User: The target is a CBS domain-containing protein from Streptosporangiaceae.

Target sequence: MSVETTTAAEVMTRALVTVEPEESPLMAWELMWRAGVHHLPVVDACCRLVGVLGREDVAAHWSGGPAEQSQAVVRTLVEGRRCPRVAPDAPLSEVAALMADADCGAVPVLGPDDVLWGLVTTTDVLMALAGRRARPAGDQADDPADVKGGLFHLEPVPSVTCP

Starting minibinder: SHLLTRFITEKQFNRLIAYFGGPDKRYEKLVKSGELLSMEVLEVKDGYIINIRVKDKSLKDEIKRVIRSQ

A model of the two together, with the target as the first chain:
């Protein structure tokens, strides 16, 4: 495996838990906890990336007062920040450099019109370097009785008609 | 479009399956009409996380009611 020829699209997590910008930080925290993820992409009505919410962002929000907590939506926690992002054909070495330079644990992979296609996490990078690849589509767990996605053939939304 | 992301129990998941399944072919009709844009289900320790995108808010609200019903 070569980090100069392996692309972001080849290692990225495609099955993402995402939220609307209007979702509550409390719901976002629960989703991160339940899914065992450290980052939630925030996507708009056109599946365009608004930002990436981390556990630390929600934790810092809870350090504020109750009035601030009751009025906040996840948009306010991610807006105004520039976050690293890559195209799907970006080499993994570029992704790793961005992670190091920006001190971030996740880099969104964006298609045309900033539509979210996936997320490269530090775990994805480490697994690729260790020779442990992301599982093929349809083999997302060790348990053969896995029911996730098995009843429906829709993929996570890569792009949609914008209003 | 409107996104519904929720943790649900197995009982709630079964209600969702019944809503989309059955002889009325609701899942197929909603996909064909463009009302249901995507659906992903992730199994987690005590249930499922659903990530469902729909065209209209009314369908999002209907799905929320299905999940919440006793």

All structures and effects on binding here are a model's predictions, plausible but not measured.

Does changing the binder's phenylalanine 7 to aspartate and glutamate 43 to alanine damage the interface? They sit in the first and second strands, with no known partners because the starting design has no reliable placement.

Advisor: Yes, predicted binding suffers. The variant has no reliable placement either, so contacts cannot explain the loss. The starting design remains the baseline.

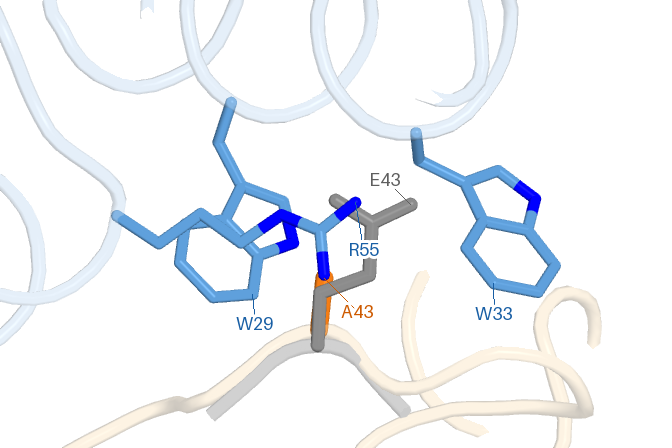
Glutamate 43 to alanine, with the old binder overlaid on the new pose, showing the old side chain in gray, the new in orange, and target Trp29, Trp33 and Arg55 in blue. The close-ups each come from a single predicted structure, whose polar contacts are dashed; the text counts only contacts that most of the models share.

User: Can phenylalanine 20 to tryptophan, in the binder's first helix, be regarded as beneficial? The phenylalanine's contacts are uncertain.

Advisor: No, it is predicted to be inconsequential. The larger ring leaves the binder's position unresolved and is not kept.

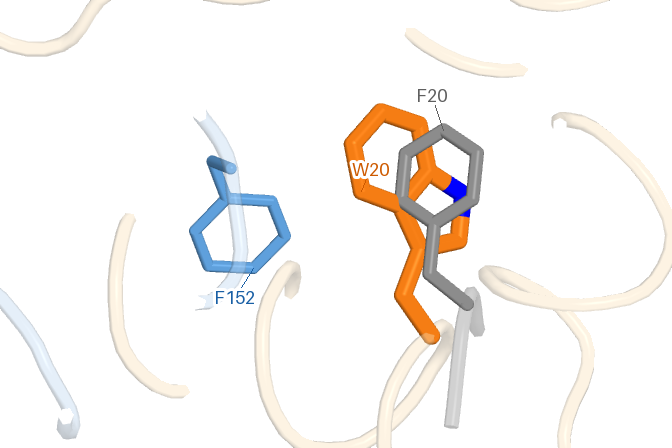
Phenylalanine 20 to tryptophan, with target Phe152.

User: Which binds more strongly, the baseline or serine 1 to alanine? This residue at the binder's tip has no established partner.

Advisor: The baseline is predicted to be stronger. Alanine removes a hydroxyl, but neither complex is defined well enough to show why that matters.

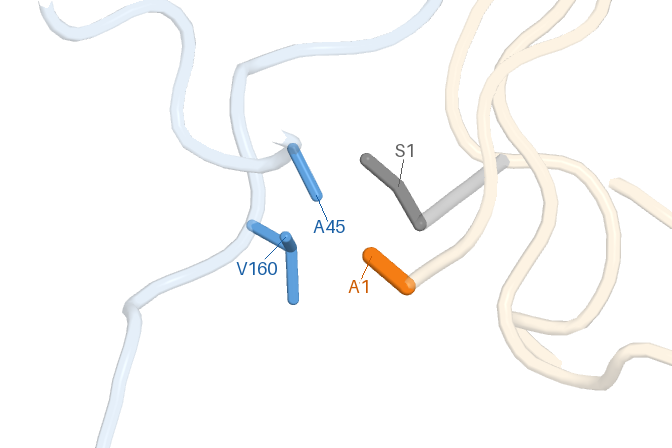
Serine 1 to alanine, with target Ala45 and Val160.

User: Does pairing phenylalanine 20 to tyrosine with glutamate 43 to aspartate harm the interface? Neither binder residue has dependable contacts.

Advisor: No, binding is expected to hold. The tyrosine rests against target Phe152, while the aspartate finds no lasting partner. The aromatic contact brings no clear advantage, so the baseline stays.

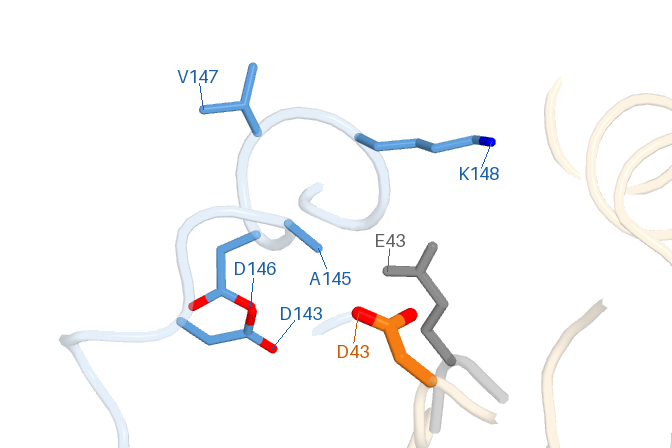
Glutamate 43 to aspartate, with target Asp143, Asp146 and Lys148.

User: Is threonine 5 to serine beneficial? It lies in the binder's first strand, its contacts also unresolved.

Advisor: No, it is predicted to be detrimental, and the placement stays uncertain. Threonine's branched side chain generally suits strands better than serine, but no contacts are available to support that explanation.

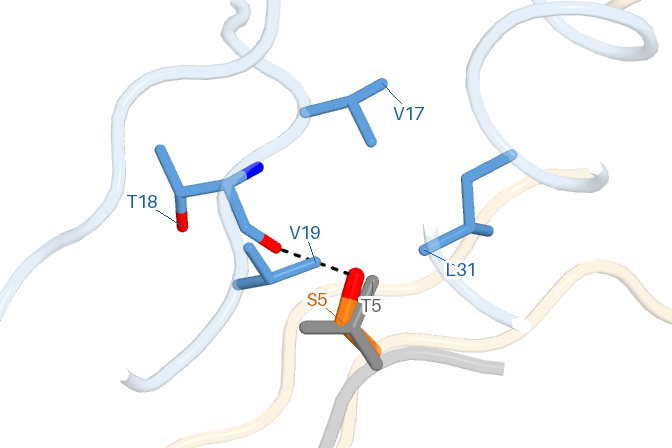
Threonine 5 to serine, with target Val17, Thr18, Val19 and Leu31.

User: How does glycine 21 to glutamate rank against the baseline? The glycine is in the binder's first helix, with no assignable contacts.

Advisor: The variant appears stronger in the prediction and becomes the baseline. Glu21 lies against target Phe152. Its methylene groups may offer the ring some surface, and replacing flexible glycine may also steady the helix.

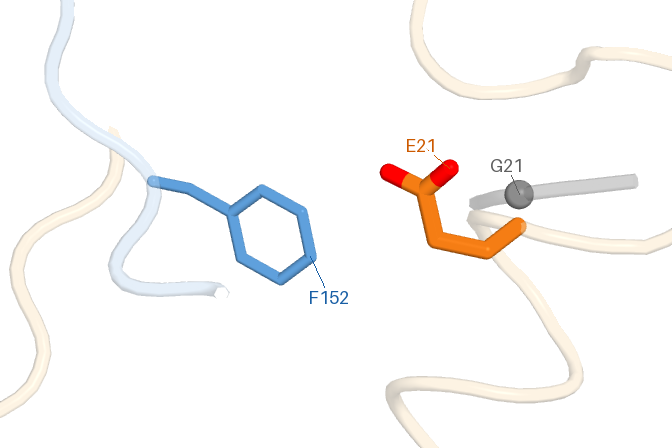
Glycine 21 to glutamate, with target Phe152.

User: Do leucine 42 to tyrosine and glutamate 43 to tyrosine together damage the interface? In the binder's second strand, the leucine grazes target Val17, Ala137 and Gly138, and the glutamate rests on target Lys148.

Advisor: No, modelled binding holds. Tyr42 meets target Ala15 and Val17, Tyr43 only brushes target Asp146, and binder Leu36 reaches target Leu154. These gains may merely offset the lost contacts, and neither replacement is kept.

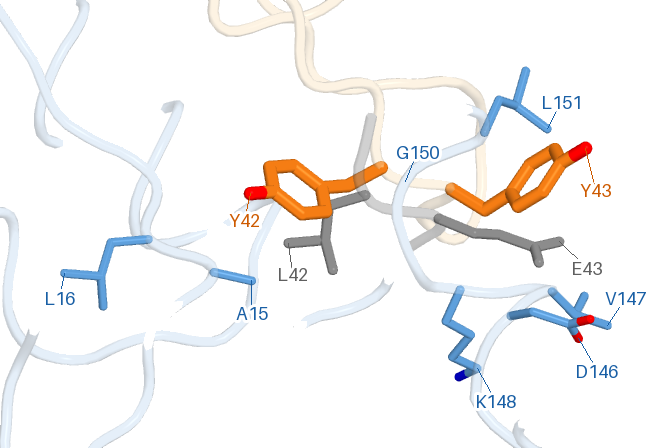
Leucine 42 to tyrosine and glutamate 43 to tyrosine, with target Ala15, Asp146 and Lys148.

User: Can valine 41 to arginine, in the same strand, be considered helpful? The valine only skims target Leu151.

Advisor: Yes, it is predicted to help, and it joins Glu21 in the baseline. Arg41 lies against target Phe152 and Asp146, forming a salt bridge with the latter. Binder Ile17, Phe20 and Tyr27 also gain contact with target Leu151. Arginine plausibly suits this site because its long stem can cover a ring while its positive tip reaches an acid.

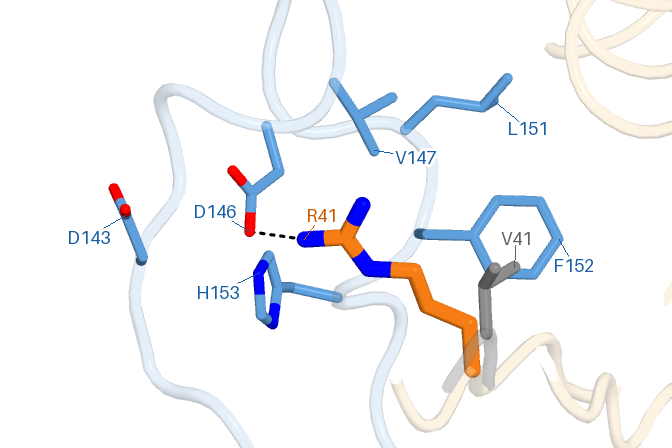
Valine 41 to arginine, with target Asp146, Leu151 and Phe152.

User: Rank glutamate 40 to aspartate plus arginine 41 to valine against the baseline. Binder Glu40 lightly touches target Phe152, Leu154 and Pro156, next to the salt-bridging arginine.

Advisor: The baseline is predicted to bind more strongly. Neither new residue holds a target contact. Binder Leu3 regains packing with target Thr18, but the contacts around target Leu151 disappear. This largely reverses the previous change, suggesting that losing arginine matters, though the aspartate's share is not isolated.

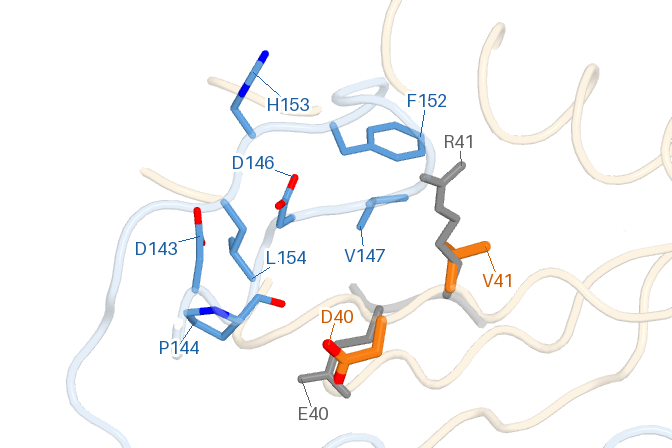
Arginine 41 to valine and glutamate 40 to aspartate, with target Asp146, Phe152 and Leu154.

User: Would valine 44 to leucine damage the interface? This binder loop residue just reaches target Arg34 and Ala35.

Advisor: No, predicted binding holds. Leucine sits more fully against target Arg34, which also forms a salt bridge with binder Asp46. The added contacts bring no evident benefit, so valine stays.

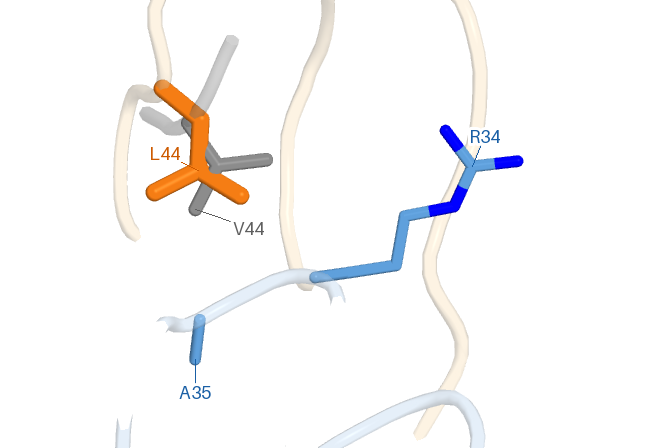
Valine 44 to leucine, with target Arg34 and Ala35.

User: Is phenylalanine 13 to tyrosine with arginine 53 to glutamine beneficial? Phe13, in the binder's first helix, rests on target Phe152. Arg53, in its third strand, hydrogen-bonds to the backbone of target Asp44 and Ala45 and leans on target Cys47.

Advisor: No, the pair is predicted to be detrimental. Tyr13 has no stable partner, and Gln53 keeps only the bond to target Ala45. The binder shifts, separating its Leu3 from target Val19 and Glu20 and breaking the bond from its Thr5 to target Thr18. Either the added hydroxyl or the shorter reach could be responsible.

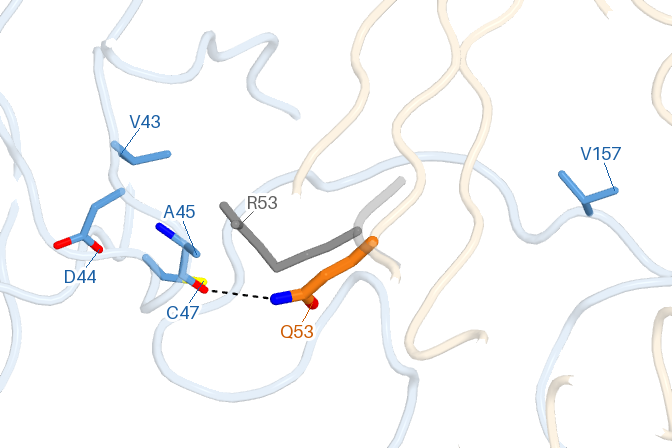
Arginine 53 to glutamine, with target Asp44, Ala45 and Cys47.

User: Which is stronger, the baseline or arginine 53 to threonine alone? This replaces the same backbone-binding arginine.

Advisor: The baseline, according to the prediction. Thr53 makes no sustained contact, probably because it is too short to reach the target loop carrying Ala45 and Cys47.

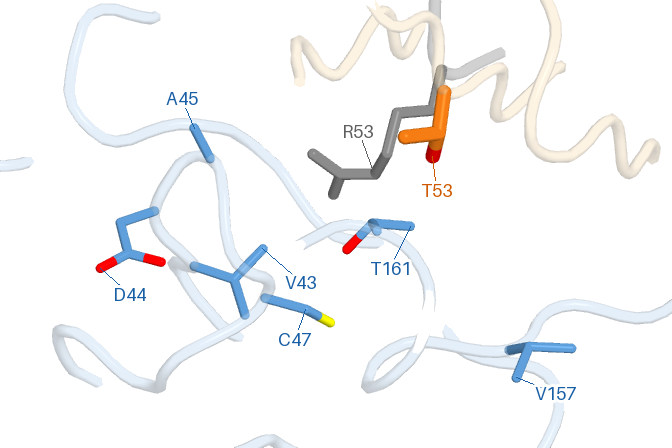
Arginine 53 to threonine, with target Asp44, Ala45 and Cys47.

User: Does arginine 41 to leucine hurt the interface? The binder's arginine touches target Phe152 and pairs with target Asp146.

Advisor: Yes, binding is expected to suffer. Leucine still meets target Phe152 but cannot form the salt bridge. The binder moves: its Tyr27 bonds to the backbone of target Glu155 and its Met39 meets target Leu154, while the packing around target Leu151 is lost. A hydrophobic side chain alone seems unable to substitute for arginine's reach and charge.

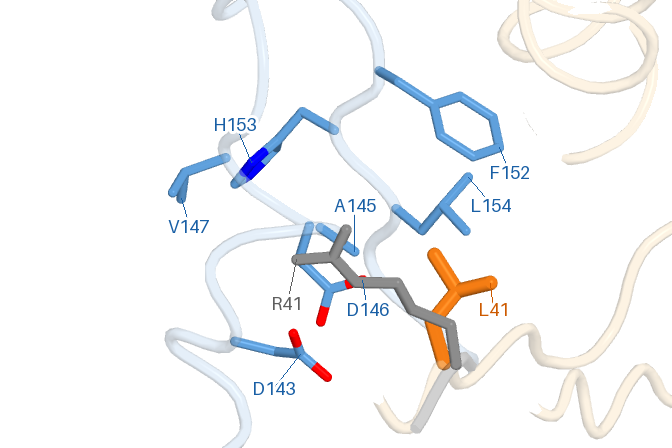
Arginine 41 to leucine, with target Asp146, Phe152 and Leu154.

User: Can glutamate 43 to alanine with lysine 60 to alanine be regarded as beneficial? Binder Glu43 has no regular partner in this baseline, while Lys60, in the third helix, forms a salt bridge with target Glu20.

Advisor: No, it is predicted to be strongly detrimental. Ala43 grazes target Gly138, and Ala60 holds nothing. Binder Leu3, Asn51 and Arg53 also lose contacts with target Val19, Thr18 and Asp44, respectively. The salt bridge may anchor this region, but the paired replacements prevent assigning the loss to it alone.

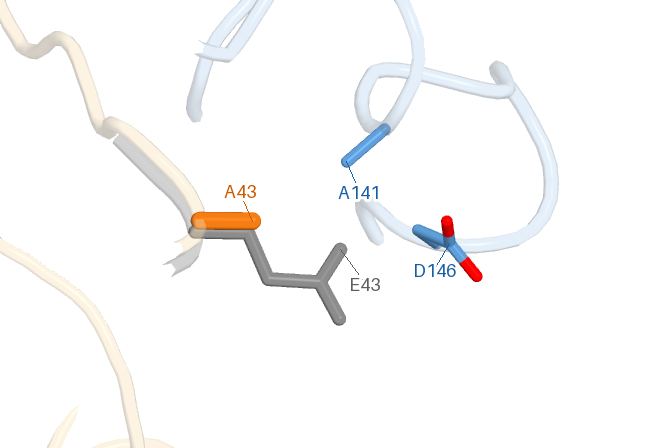
Glutamate 43 to alanine, with target Ala141 and Asp146.

User: How does valine 44 to leucine plus arginine 53 to valine compare with the baseline? The binder's Val44 brushes target Arg34 and Ala35, and its Arg53 engages target Asp44, Ala45 and Cys47.

Advisor: They look equivalent in the prediction, so the baseline stays. Binder Leu44 and Asp46 engage target Arg34 as before, while binder Ile49 lets go of it. Val53 only skims target Ala45, and binder Ser1 loses its bond there. The loop's gains may compensate for the missing arginine, although leucine alone shows no benefit.

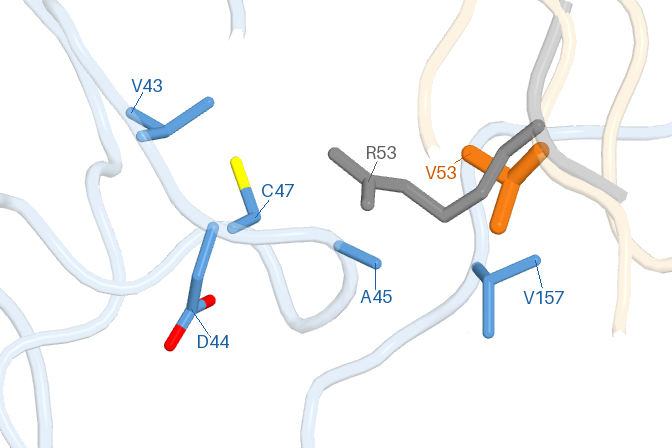
Arginine 53 to valine, with target Asp44, Ala45 and Cys47.

User: Does glutamate 40 to valine damage the interface? This binder strand residue has only glancing contact with target Phe152, Leu154 and Pro156.

Advisor: Yes, predicted binding suffers greatly, and the binder no longer has a credible placement. Such light contacts do not explain so large a loss. The position may need a polar or acidic side chain.

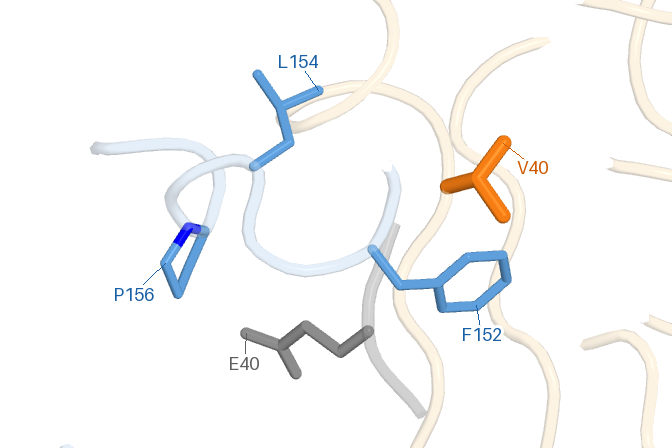
Glutamate 40 to valine, with the variant overlaid on the earlier pose beside target Phe152, Leu154 and Pro156.

User: Is valine 44 to tryptophan beneficial? This is again the binder loop residue at the fringe of target Arg34 and Ala35.

Advisor: No, it is predicted to be very harmful, leaving no trustworthy arrangement of the complex. Since leucine is tolerated, the much bulkier ring may exceed the room beside the target helix.

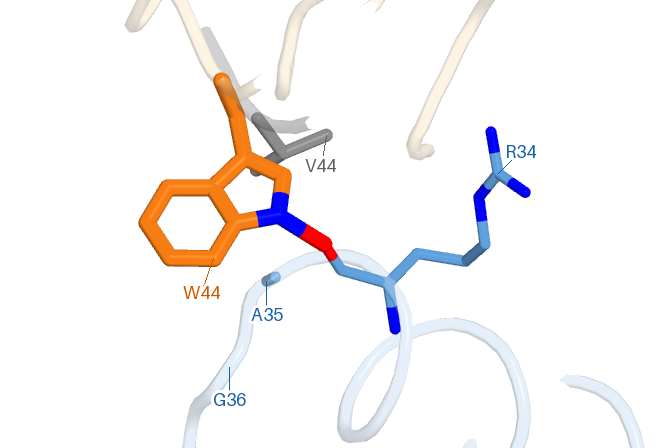
Valine 44 to tryptophan, with target Arg34, Ala35 and Gly36.

User: Rank arginine 53 to lysine against the baseline, where the binder's arginine bonds to target Asp44 and Ala45 and touches target Cys47.

Advisor: The baseline is predicted to be stronger. Lysine touches and bonds to target Ala45 only. The binder shifts, its Ser1 loses the bond to that alanine, and its Leu3 trades target Val19 and Glu20 for Ala45. Charge alone seems insufficient, perhaps because arginine's broad tip can span neighboring backbone carbonyls.

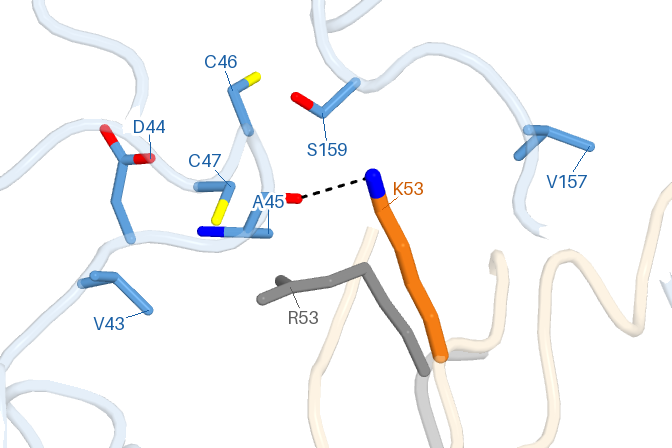
Arginine 53 to lysine, with target Asp44, Ala45 and Cys47.

User: Do glutamate 40 to aspartate and asparagine 51 to glutamine together damage the interface? Binder Glu40 grazes target Phe152, Leu154 and Pro156, while Asn51, in the third strand, hydrogen-bonds to target Thr18.

Advisor: No, predicted binding benefits greatly, and both replacements enter the baseline. Asp40 has no persistent contact. Gln51 keeps the bond to target Thr18 and adds bonds to the backbone of target Leu16 and Thr18. Glutamine's extra reach is a plausible cause, but neither replacement is tested alone.

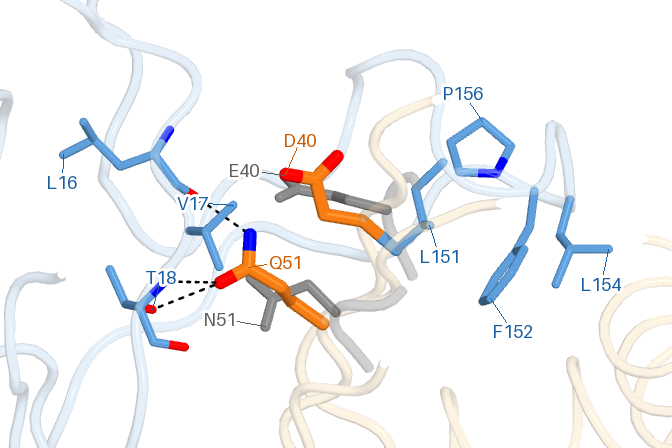
Asparagine 51 to glutamine and glutamate 40 to aspartate, with target Leu16, Thr18, Phe152 and Leu154.

User: Which design comes out best overall?

Advisor: The one combining glycine 21 to glutamate, glutamate 40 to aspartate, valine 41 to arginine and asparagine 51 to glutamine. It is predicted to bind far better than the start, with a confidently modelled interface.

Final sequence: SHLLTRFITEKQFNRLIAYFEGPDKRYEKLVKSGELLSMDRLEVKDGYIIQIRVKDKSLKDEIKRVIRSQ

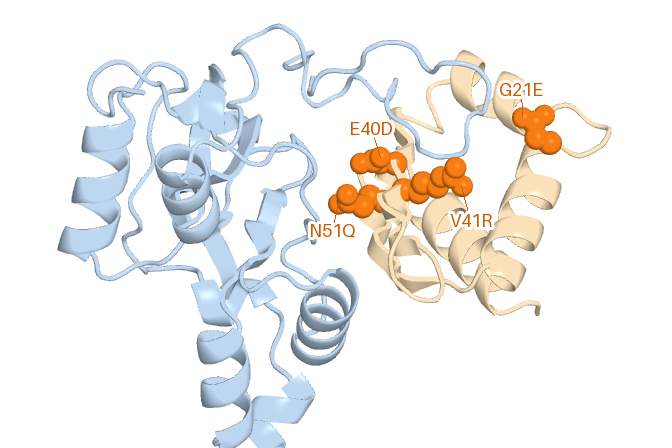
The final complex, with the target in pale blue, the binder in pale orange, and side chains that differ from the start as orange spheres.

User: What does this target want from a binder?

Advisor: The predictions favor a hydrophobic cradle for target Phe152, formed by binder Phe13, Leu16, Ile17, Met39, Ile50 and Ile52, with Arg41 alongside. Binder Tyr27, Val31 and Leu37 extend this surface to target Leu154, Val157 and Val160, while binder Phe7 and Ile49 cover the target helix around Arg34.

They also favor polar side chains long enough to reach the target's backbone: binder Gln51 for target Leu16 and Thr18, and binder Arg53 for target Asp44 and Ala45. Binder Ser1, Leu3 and Thr5 add further hydrogen bonds, and the binder's positive Arg6 and Lys60 pair with target Glu23 and Glu20.

At binder position 41, arginine is preferred to valine or leucine, and at 21, glutamate to glycine, although the final model retains neither that arginine's salt bridge nor that glutamate's target contact. Position 40 appears to suit an acidic residue despite making little contact.

The predictions disfavor valine at binder position 40, tryptophan at 44, trimming Ser1 or Thr5, and removing the Glu43 and Lys60 side chains together. They also disfavor replacing Arg53, which breaks even only as valine accompanied by leucine at 44.